Mutating a minibinder against the G domain of IF-2

The target is the tr-type G domain of probable translation initiation factor IF-2 from Methanosarcina acetivorans. The site is a broad surface of helices, strands and loops, where hydrophobic patches lie among charged side chains and exposed backbone. The binder meets it with all four of its helices.

Target sequence: LRTPIVCVMGHVDHGKTTLLDKIRGTAIVSGEAGAITQHIGATEVPIDVIVNKLGDPKLRDRFMVPGLLFIDTPGHHAFTTLRSRGGALADLAIVVVDINEGFKPQTYESLQILKRFKTPFVVVANKIDRIGGWASQKDMPFAATFKKQSPDVQGRLETKLYEVIGELYNQGFAAERYDRVTNFQKTLGVVPASAVTGEGIPDVLMVLLGLAQKFLE

Starting binder: LLTEEQKAYVAEQRKKNYAYILEQYEEAAEEVEGDEEEAERIRKEGQALADEVLYGIEKPNTPEGLEKLVAIFKNSSPELLDFLYDLLKGR

This is the structural model for those sequences.
Amino acid sequence: LRTPIVCVMGHVDHGKTTLLDKIRGTAIVSGEAGAITQHIGATEVPIDVIVNKLGDPKLRDRFMVPGLLFIDTPGHHAFTTLRSRGGALADLAIVVVDINEGFKPQTYESLQILKRFKTPFVVVANKIDRIGGWASQKDMPFAATFKKQSPDVQGRLETKLYEVIGELYNQGFAAERYDRVTNFQKTLGVVPASAVTGEGIPDVLMVLLGLAQKFLE
Amino acid sequence: LLTEEQKAYVAEQRKKNYAYILEQYEEAAEEVEGDEEEAERIRKEGQALADEVLYGIEKPNTPEGLEKLVAIFKNSSPELLDFLYDLLKGR
Repeated sequence: LRTPIVCVMGHVDHGKTTLLDKIRGTAIVSGEAGAITQHIGATEVPIDVIVNKLGDPKLRDRFMVPGLLFIDTPGHHAFTTLRSRGGALADLAIVVVDINEGFKPQTYESLQILKRFKTPFVVVANKIDRIGGWASQKDMPFAATFKKQSPDVQGRLETKLYEVIGELYNQGFAAERYDRVTNFQKTLGVVPASAVTGEGIPDVLMVLLGLAQKFLE
Repeated sequence: LLTEEQKAYVAEQRKKNYAYILEQYEEAAEEVEGDEEEAERIRKEGQALADEVLYGIEKPNTPEGLEKLVAIFKNSSPELLDFLYDLLKGR
């Protein structure tokens, strides 16, 4: 099997580069988080190596995917317009949305491309650490860090999250918080995360792995 | 941090995507066959991306970077792992 290619899309300053840096395992250095890269960037997550280092037989027996190759190129056209009319270069995509700002022009452009090419994707509702009262828990999965937040803060996240979900519905996509999705073939998963704190990054990787395994075989 | 065997496996995967990317970009260049400047631009973009995949990733797989990736998976909650198992089985 070829390592699946994941395209990272979304509006500038919504955290695409920071997300890729966090997936690479590099620390976010103060003052670099908002930089716009103009170089073709590639980040590899060698899943087979990682699963073997973990030593969990259930994971080794179930994964056929060698890894994930994340690509963030300048201009979405280089990925989506270069193939014949039936497909895109990327096997999967991430659309990054700042949960506090919502959809911006490049968000809409990304969704149009993914809809046209029928590319499977997940939405990352980024920058949850900026929700008022959020108590950041470095690198913690969303499922765990959400439980540590006060009810008021949980409510603020839910309000902002469902504004993003509502706009996805306005664009023709059924969507739900990833852990509430019952059928990933019909409903987009939305993963709340913070690329800066690492919260939700494990969840993003796990959803992408599950989608890669399910949709690419 | 990676063994020689693991390094060879990763290199094999990168070579497969190198070839795949070049193939896809060549097909795209052929689709604009009346415009030689655009076709050449497409081929140059394909070569640059393929080179980045094969050669440009070497830097991000530092021992520190790999350990952080491993830690992400080690620190996954039981609920997240159960979610992944359910997704793989078809919810």

All structures and binding outcomes here are computed, and none has been measured. Each variant is built on the working design, the best so far, and compared with it.

We begin with valine in place of Tyr25, a first-helix residue that rests against target Leu82. Computed binding is weaker, so the tyrosine stays. The variant has no reliable placement on the target, but valine is plausibly too short to cover what the ring covers.

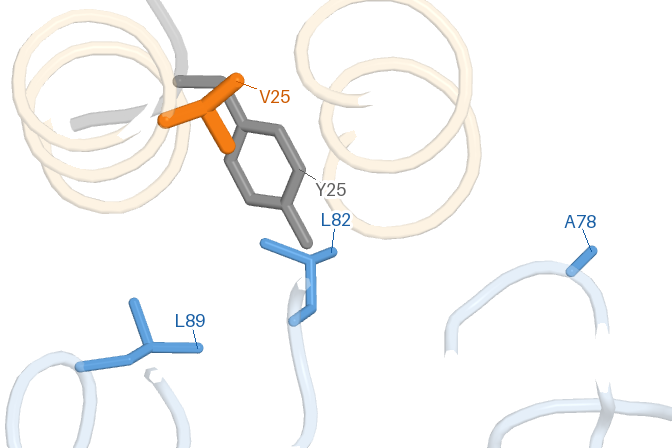
Valine in place of Tyr25 near target Ala78, Leu82 and Leu89, with the old side chain gray, the new one orange and target residues blue. The close-ups each come from a single predicted structure, whose polar contacts are dashed; the text goes by what most predictions agree on, which may be fewer bonds.

The next variant has arginine in place of Gln24, which touches target Leu89, and histidine in place of Phe73, which sits on the third helix among target Ile50, Leu54, Leu205 and Met206. With both, the binder is predicted to bind worse, and neither is kept. No dependable complex emerges. A polar ring in that hydrophobic cluster is suspect, though the arginine could also be responsible.

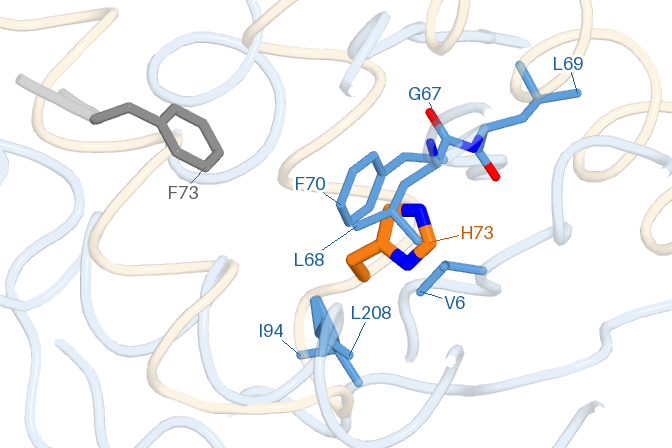
Histidine in place of Phe73, overlaid on the earlier pose, with target Val6, Leu68, Phe70 and Leu208.

On the first helix, alanine goes in place of Gln13 and methionine in place of Asn17. Both original amides hydrogen-bond to the backbone of target Thr3, and the asparagine also bonds to target Arg2. Predicted affinity is far lower, and the pair is dropped. The bound geometry is uncertain. Neither replacement can donate a side-chain hydrogen bond, a likely cost that cannot be divided between them.

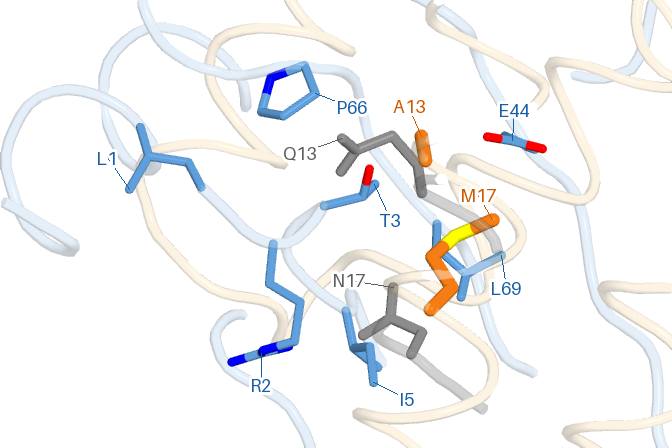
Alanine and methionine in place of Gln13 and Asn17, overlaid on the earlier pose, with target Arg2, Thr3, Ile5 and Pro66.

A turn further on, aspartate goes in place of Tyr20, which lies against target Arg2, Ile5 and Leu89 and hydrogen-bonds to that leucine's backbone. Computed binding is much weaker, so the tyrosine remains. There is no trustworthy pose, but a short carboxylate presumably cannot replace the ring's packing.

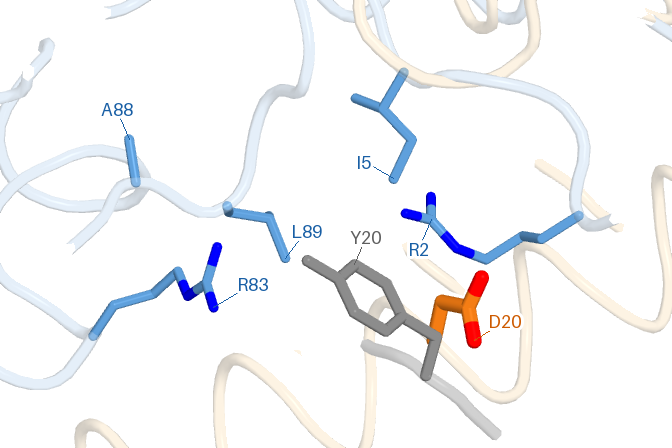
Aspartate in place of Tyr20, overlaid on the earlier pose, with target Arg2, Ile5 and Leu89.

Glutamine in place of Tyr20 offers the same patch a neutral polar side chain. This binder is expected to bind far worse and is set aside, again without a settled pose. Charge alone therefore seems not to explain the aspartate result, and both variants point to the ring's bulk and reach.

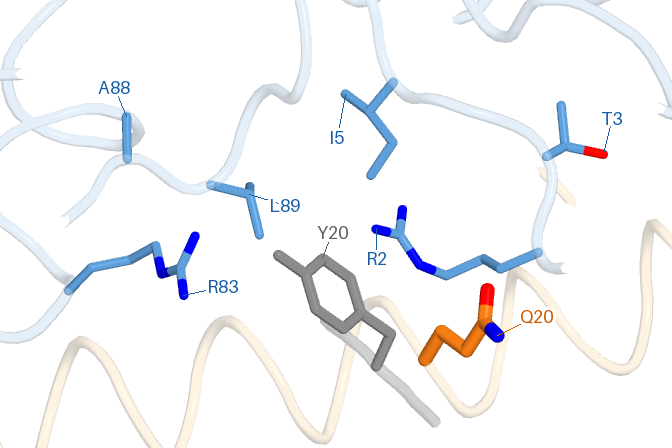
Glutamine in place of Tyr20, overlaid on the earlier pose, with target Arg2, Thr3, Ile5 and Leu89.

At the end of the second helix, glutamine goes in place of Pro60, which leans on target Arg24. Modelled affinity is higher, and this becomes the working design. The glutamine hydrogen-bonds to that arginine, as a proline side chain cannot. This probably outweighs the lost bond from binder Gln13 to the backbone of target Thr3.

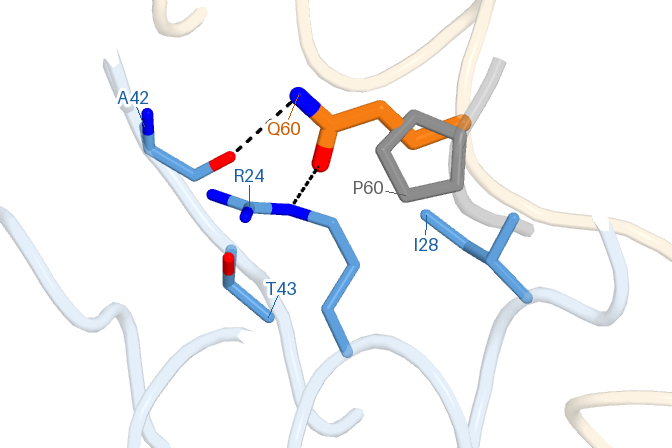
Glutamine in place of Pro60, with target Arg24, Ala42 and Thr43.

Next is valine in place of Arg14, the first helix's salt-bridge partner for target Glu44. Binding is computed to weaken, and the arginine is retained. Valine makes no lasting contact. Binder Gln13 and Gln60 gain hydrogen bonds, but these apparently do not repay the lost charge pair.

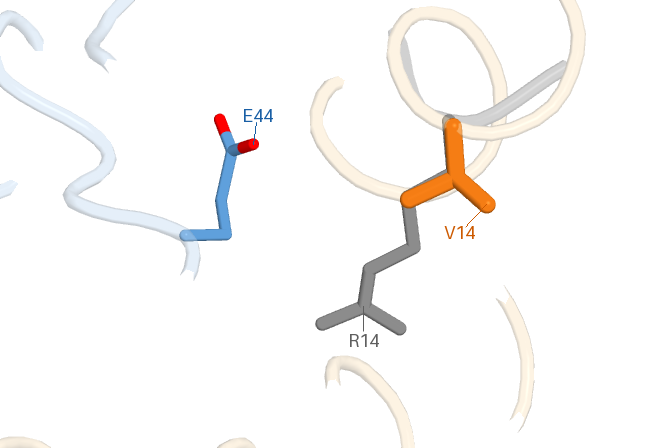
Valine in place of Arg14, with target Glu44.

Valine now goes in place of both Leu66, on the third helix against target Pro46, and Ser76, a loop residue grazing target Pro141, Pro202 and Met206. The binder is expected to bind about as before, so the working design stands. Val66 meets target Lys53 and Val76 settles against target Met206. The changes may offset each other, or each may matter little.

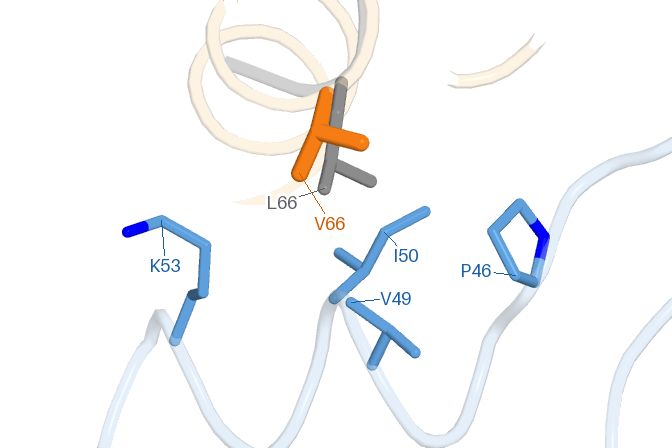
Valine in place of Leu66, with target Pro46, Val49, Ile50 and Lys53.

On the second helix, lysine goes in place of Val53, which rests on Leu69 of a target strand. Predicted affinity is far lower, and the valine stays. The complex cannot be modelled reliably, but burying a long, charged side chain against leucine would probably be costly.

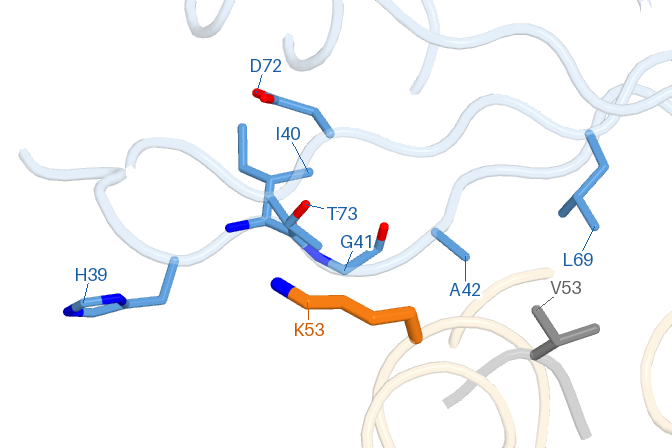
Lysine in place of Val53, overlaid on the earlier pose, with target Ile40, Ala42 and Leu69.

At opposite ends of the chain, tyrosine goes in place of Leu1, which contacts target Lys53, and glutamate in place of Lys89, which brushes target Arg62. Computed binding is tighter, and both are carried forward. The backbone of Tyr1 hydrogen-bonds to target Asn52, and Glu89 forms a salt bridge with target Arg62. Turning like charges into opposite ones is an attractive explanation, but neither mutation is tested alone.

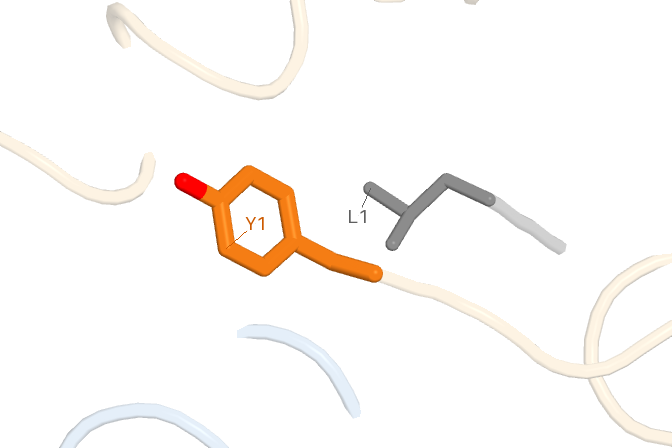
Tyrosine in place of Leu1, with the old binder overlaid on the new pose and no target residue near enough to draw.

In the loop after the third helix, glutamine goes in place of Lys74, which just reaches target Lys53. The binder is predicted to bind much as before, and the lysine is kept. Glutamine makes the same glancing contact, suggesting that charge matters little here.

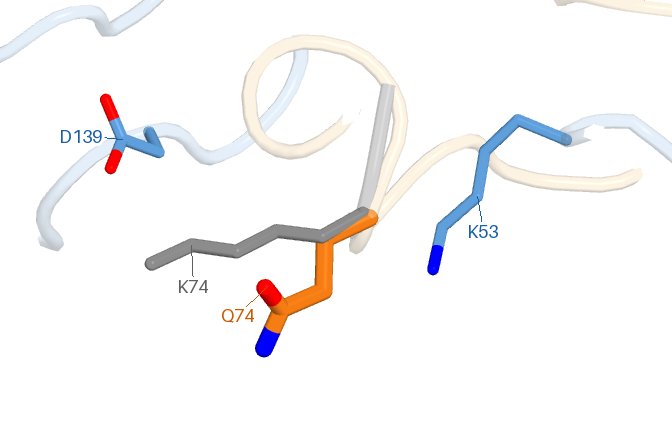
Glutamine in place of Lys74, with target Lys53 and Asp139.

Next comes alanine in place of Tyr25, whose ring now lies against target Thr81 and Leu82. Modelled affinity is lower, so the tyrosine remains. Alanine holds no persistent contact with the target. As with valine, a short side chain seems unable to span the gap.

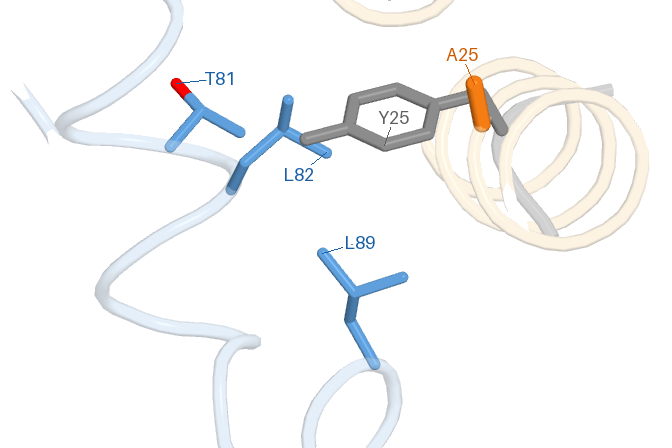
Alanine in place of Tyr25, with target Thr81, Leu82 and Leu89.

Also on the first helix, tryptophan goes in place of Lys16, which lies alongside target Arg2. Computed binding weakens, and the mutation is dropped. The indole touches target Leu1 and Arg2, but binder Tyr20 loses a hydrogen bond to that arginine, and binder Glu31 its salt bridge with target Arg85. The added bulk may disturb better contacts than it makes.

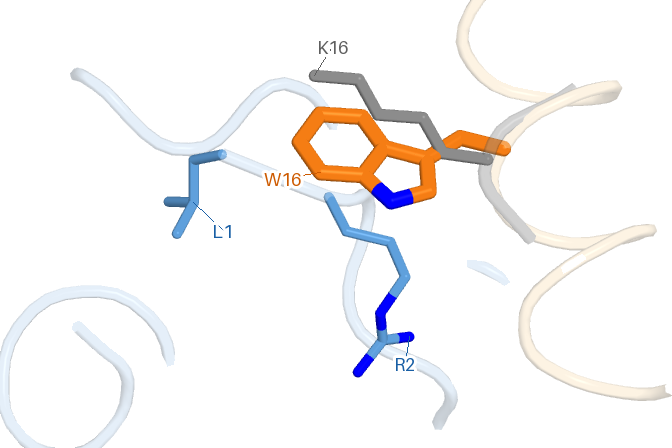
Tryptophan in place of Lys16, with target Leu1 and Arg2.

Earlier in that helix, tyrosine goes in place of Val10, which touches target Pro46. The binder is expected to bind better and becomes the working design. The ring keeps that contact, extends to target Asp48 and Pro66, and hydrogen-bonds to the aspartate's side chain and backbone. Tyrosine probably suits this spot by filling space while bringing a hydroxyl to polar partners.

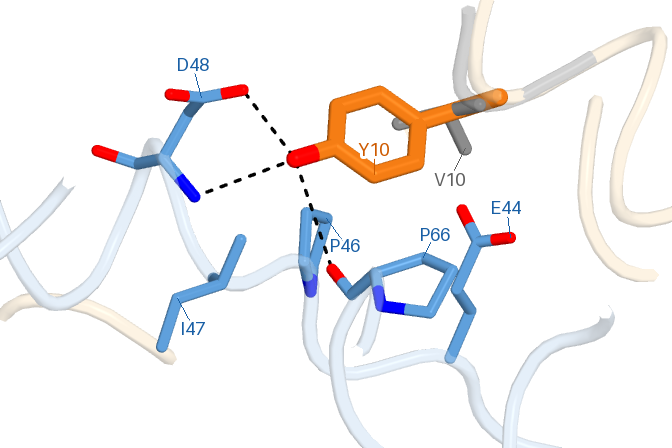
Tyrosine in place of Val10, with target Pro46, Asp48 and Pro66.

Glutamate now goes in place of both Arg41, a second-helix residue without lasting target contacts, and Gly90, which skims target Thr182 and Lys214. Predicted affinity falls, and neither is kept. Glu41 stays unengaged. Glu90 hydrogen-bonds to the backbone of target Asn183 and Phe184, but binder Arg91 loses its bonds to the backbone of target Asp179, Val181 and Phe184. That may be a poor exchange, though Glu41 could contribute too.

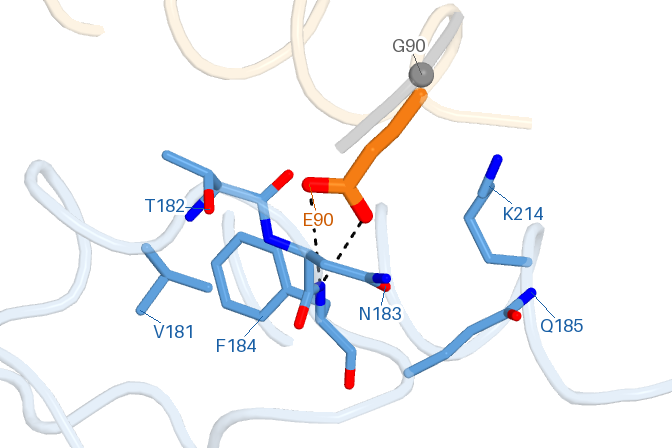
Glutamate in place of Gly90, with target Val181, Asn183, Phe184 and Lys214.

Leucine returns in place of Tyr1, now only grazing target Asn52, together with alanine in place of Val70, on the third helix against target Val49 and Lys53. Computed binding is tighter, and both are adopted. The backbone of binder Leu1 bonds to target Asn52, and Ala70 still touches target Lys53. Binder Leu66 gains contact with target Pro46 and Val49, and binder Leu69 with target Ile23. Alanine may let the helix settle closer, though the two effects cannot be separated.

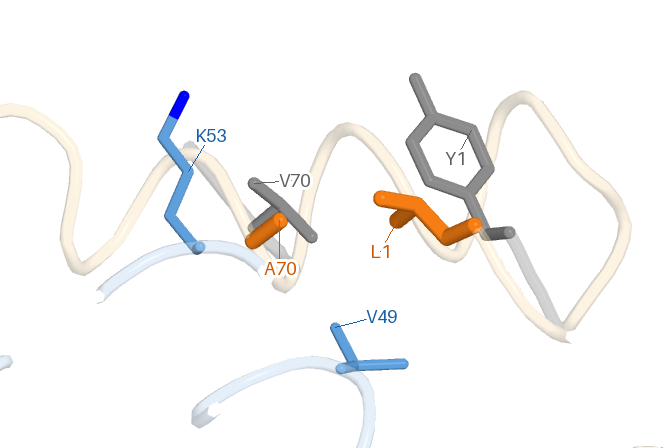
Alanine in place of Val70 and leucine in place of Tyr1, with target Val49 and Lys53.

Another variant has histidine in place of Arg41, now brushing target Thr81, and tryptophan in place of Tyr85, a fourth-helix residue that hydrogen-bonds to target Asp56 and lies against target Leu59 and Arg62. It is expected to bind about equally, so the working design stands. His41 makes no stable contact. Trp85 preserves the tyrosine's contacts and adds target Lys58, while binder Leu1 and Tyr25 lose contacts. Either ring appears to fit.

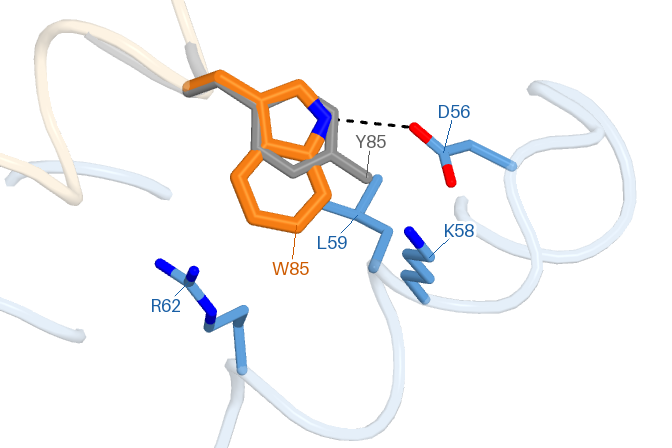
Tryptophan in place of Tyr85, with target Asp56, Lys58, Leu59 and Arg62.

The best design overall differs from the start by Tyr10, Gln60, Ala70 and Glu89. It is predicted to bind far better, with a confidently modelled interface.

Final binder: LLTEEQKAYYAEQRKKNYAYILEQYEEAAEEVEGDEEEAERIRKEGQALADEVLYGIEKQNTPEGLEKLAAIFKNSSPELLDFLYDLLEGR

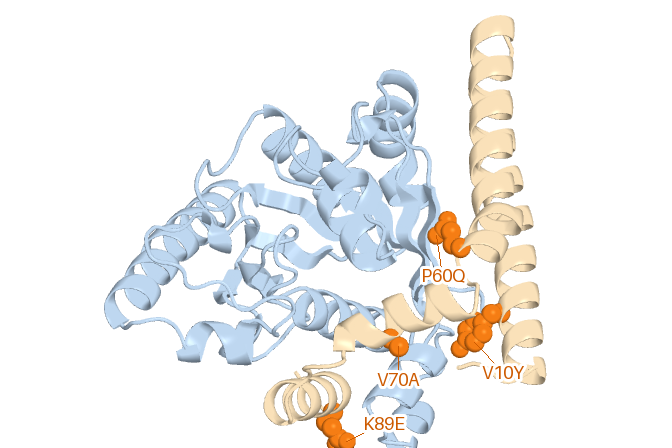
The final complex, target pale blue and binder pale orange, with side chains that differ from the start as orange spheres.

The predictions favor a first helix with tyrosines at 10, 20 and 25, arginine at 14 facing target Glu44, and amides at 13 and 17, which were tested only together. They favor a compact hydrophobic residue at 53 and a hydrogen-bonding glutamine at 60. Alanine at 70 and glutamate at 89 also appear suitable, on the evidence of paired mutations. In the model, binder Phe73, Leu80, Phe83, Leu84 and Leu87 cover the target's hydrophobic surface, though none was mutated alone. The predictions argue against shrinking the first helix's rings, putting charge against hydrophobic patches, and adding contacts at the rim that displace existing hydrogen bonds.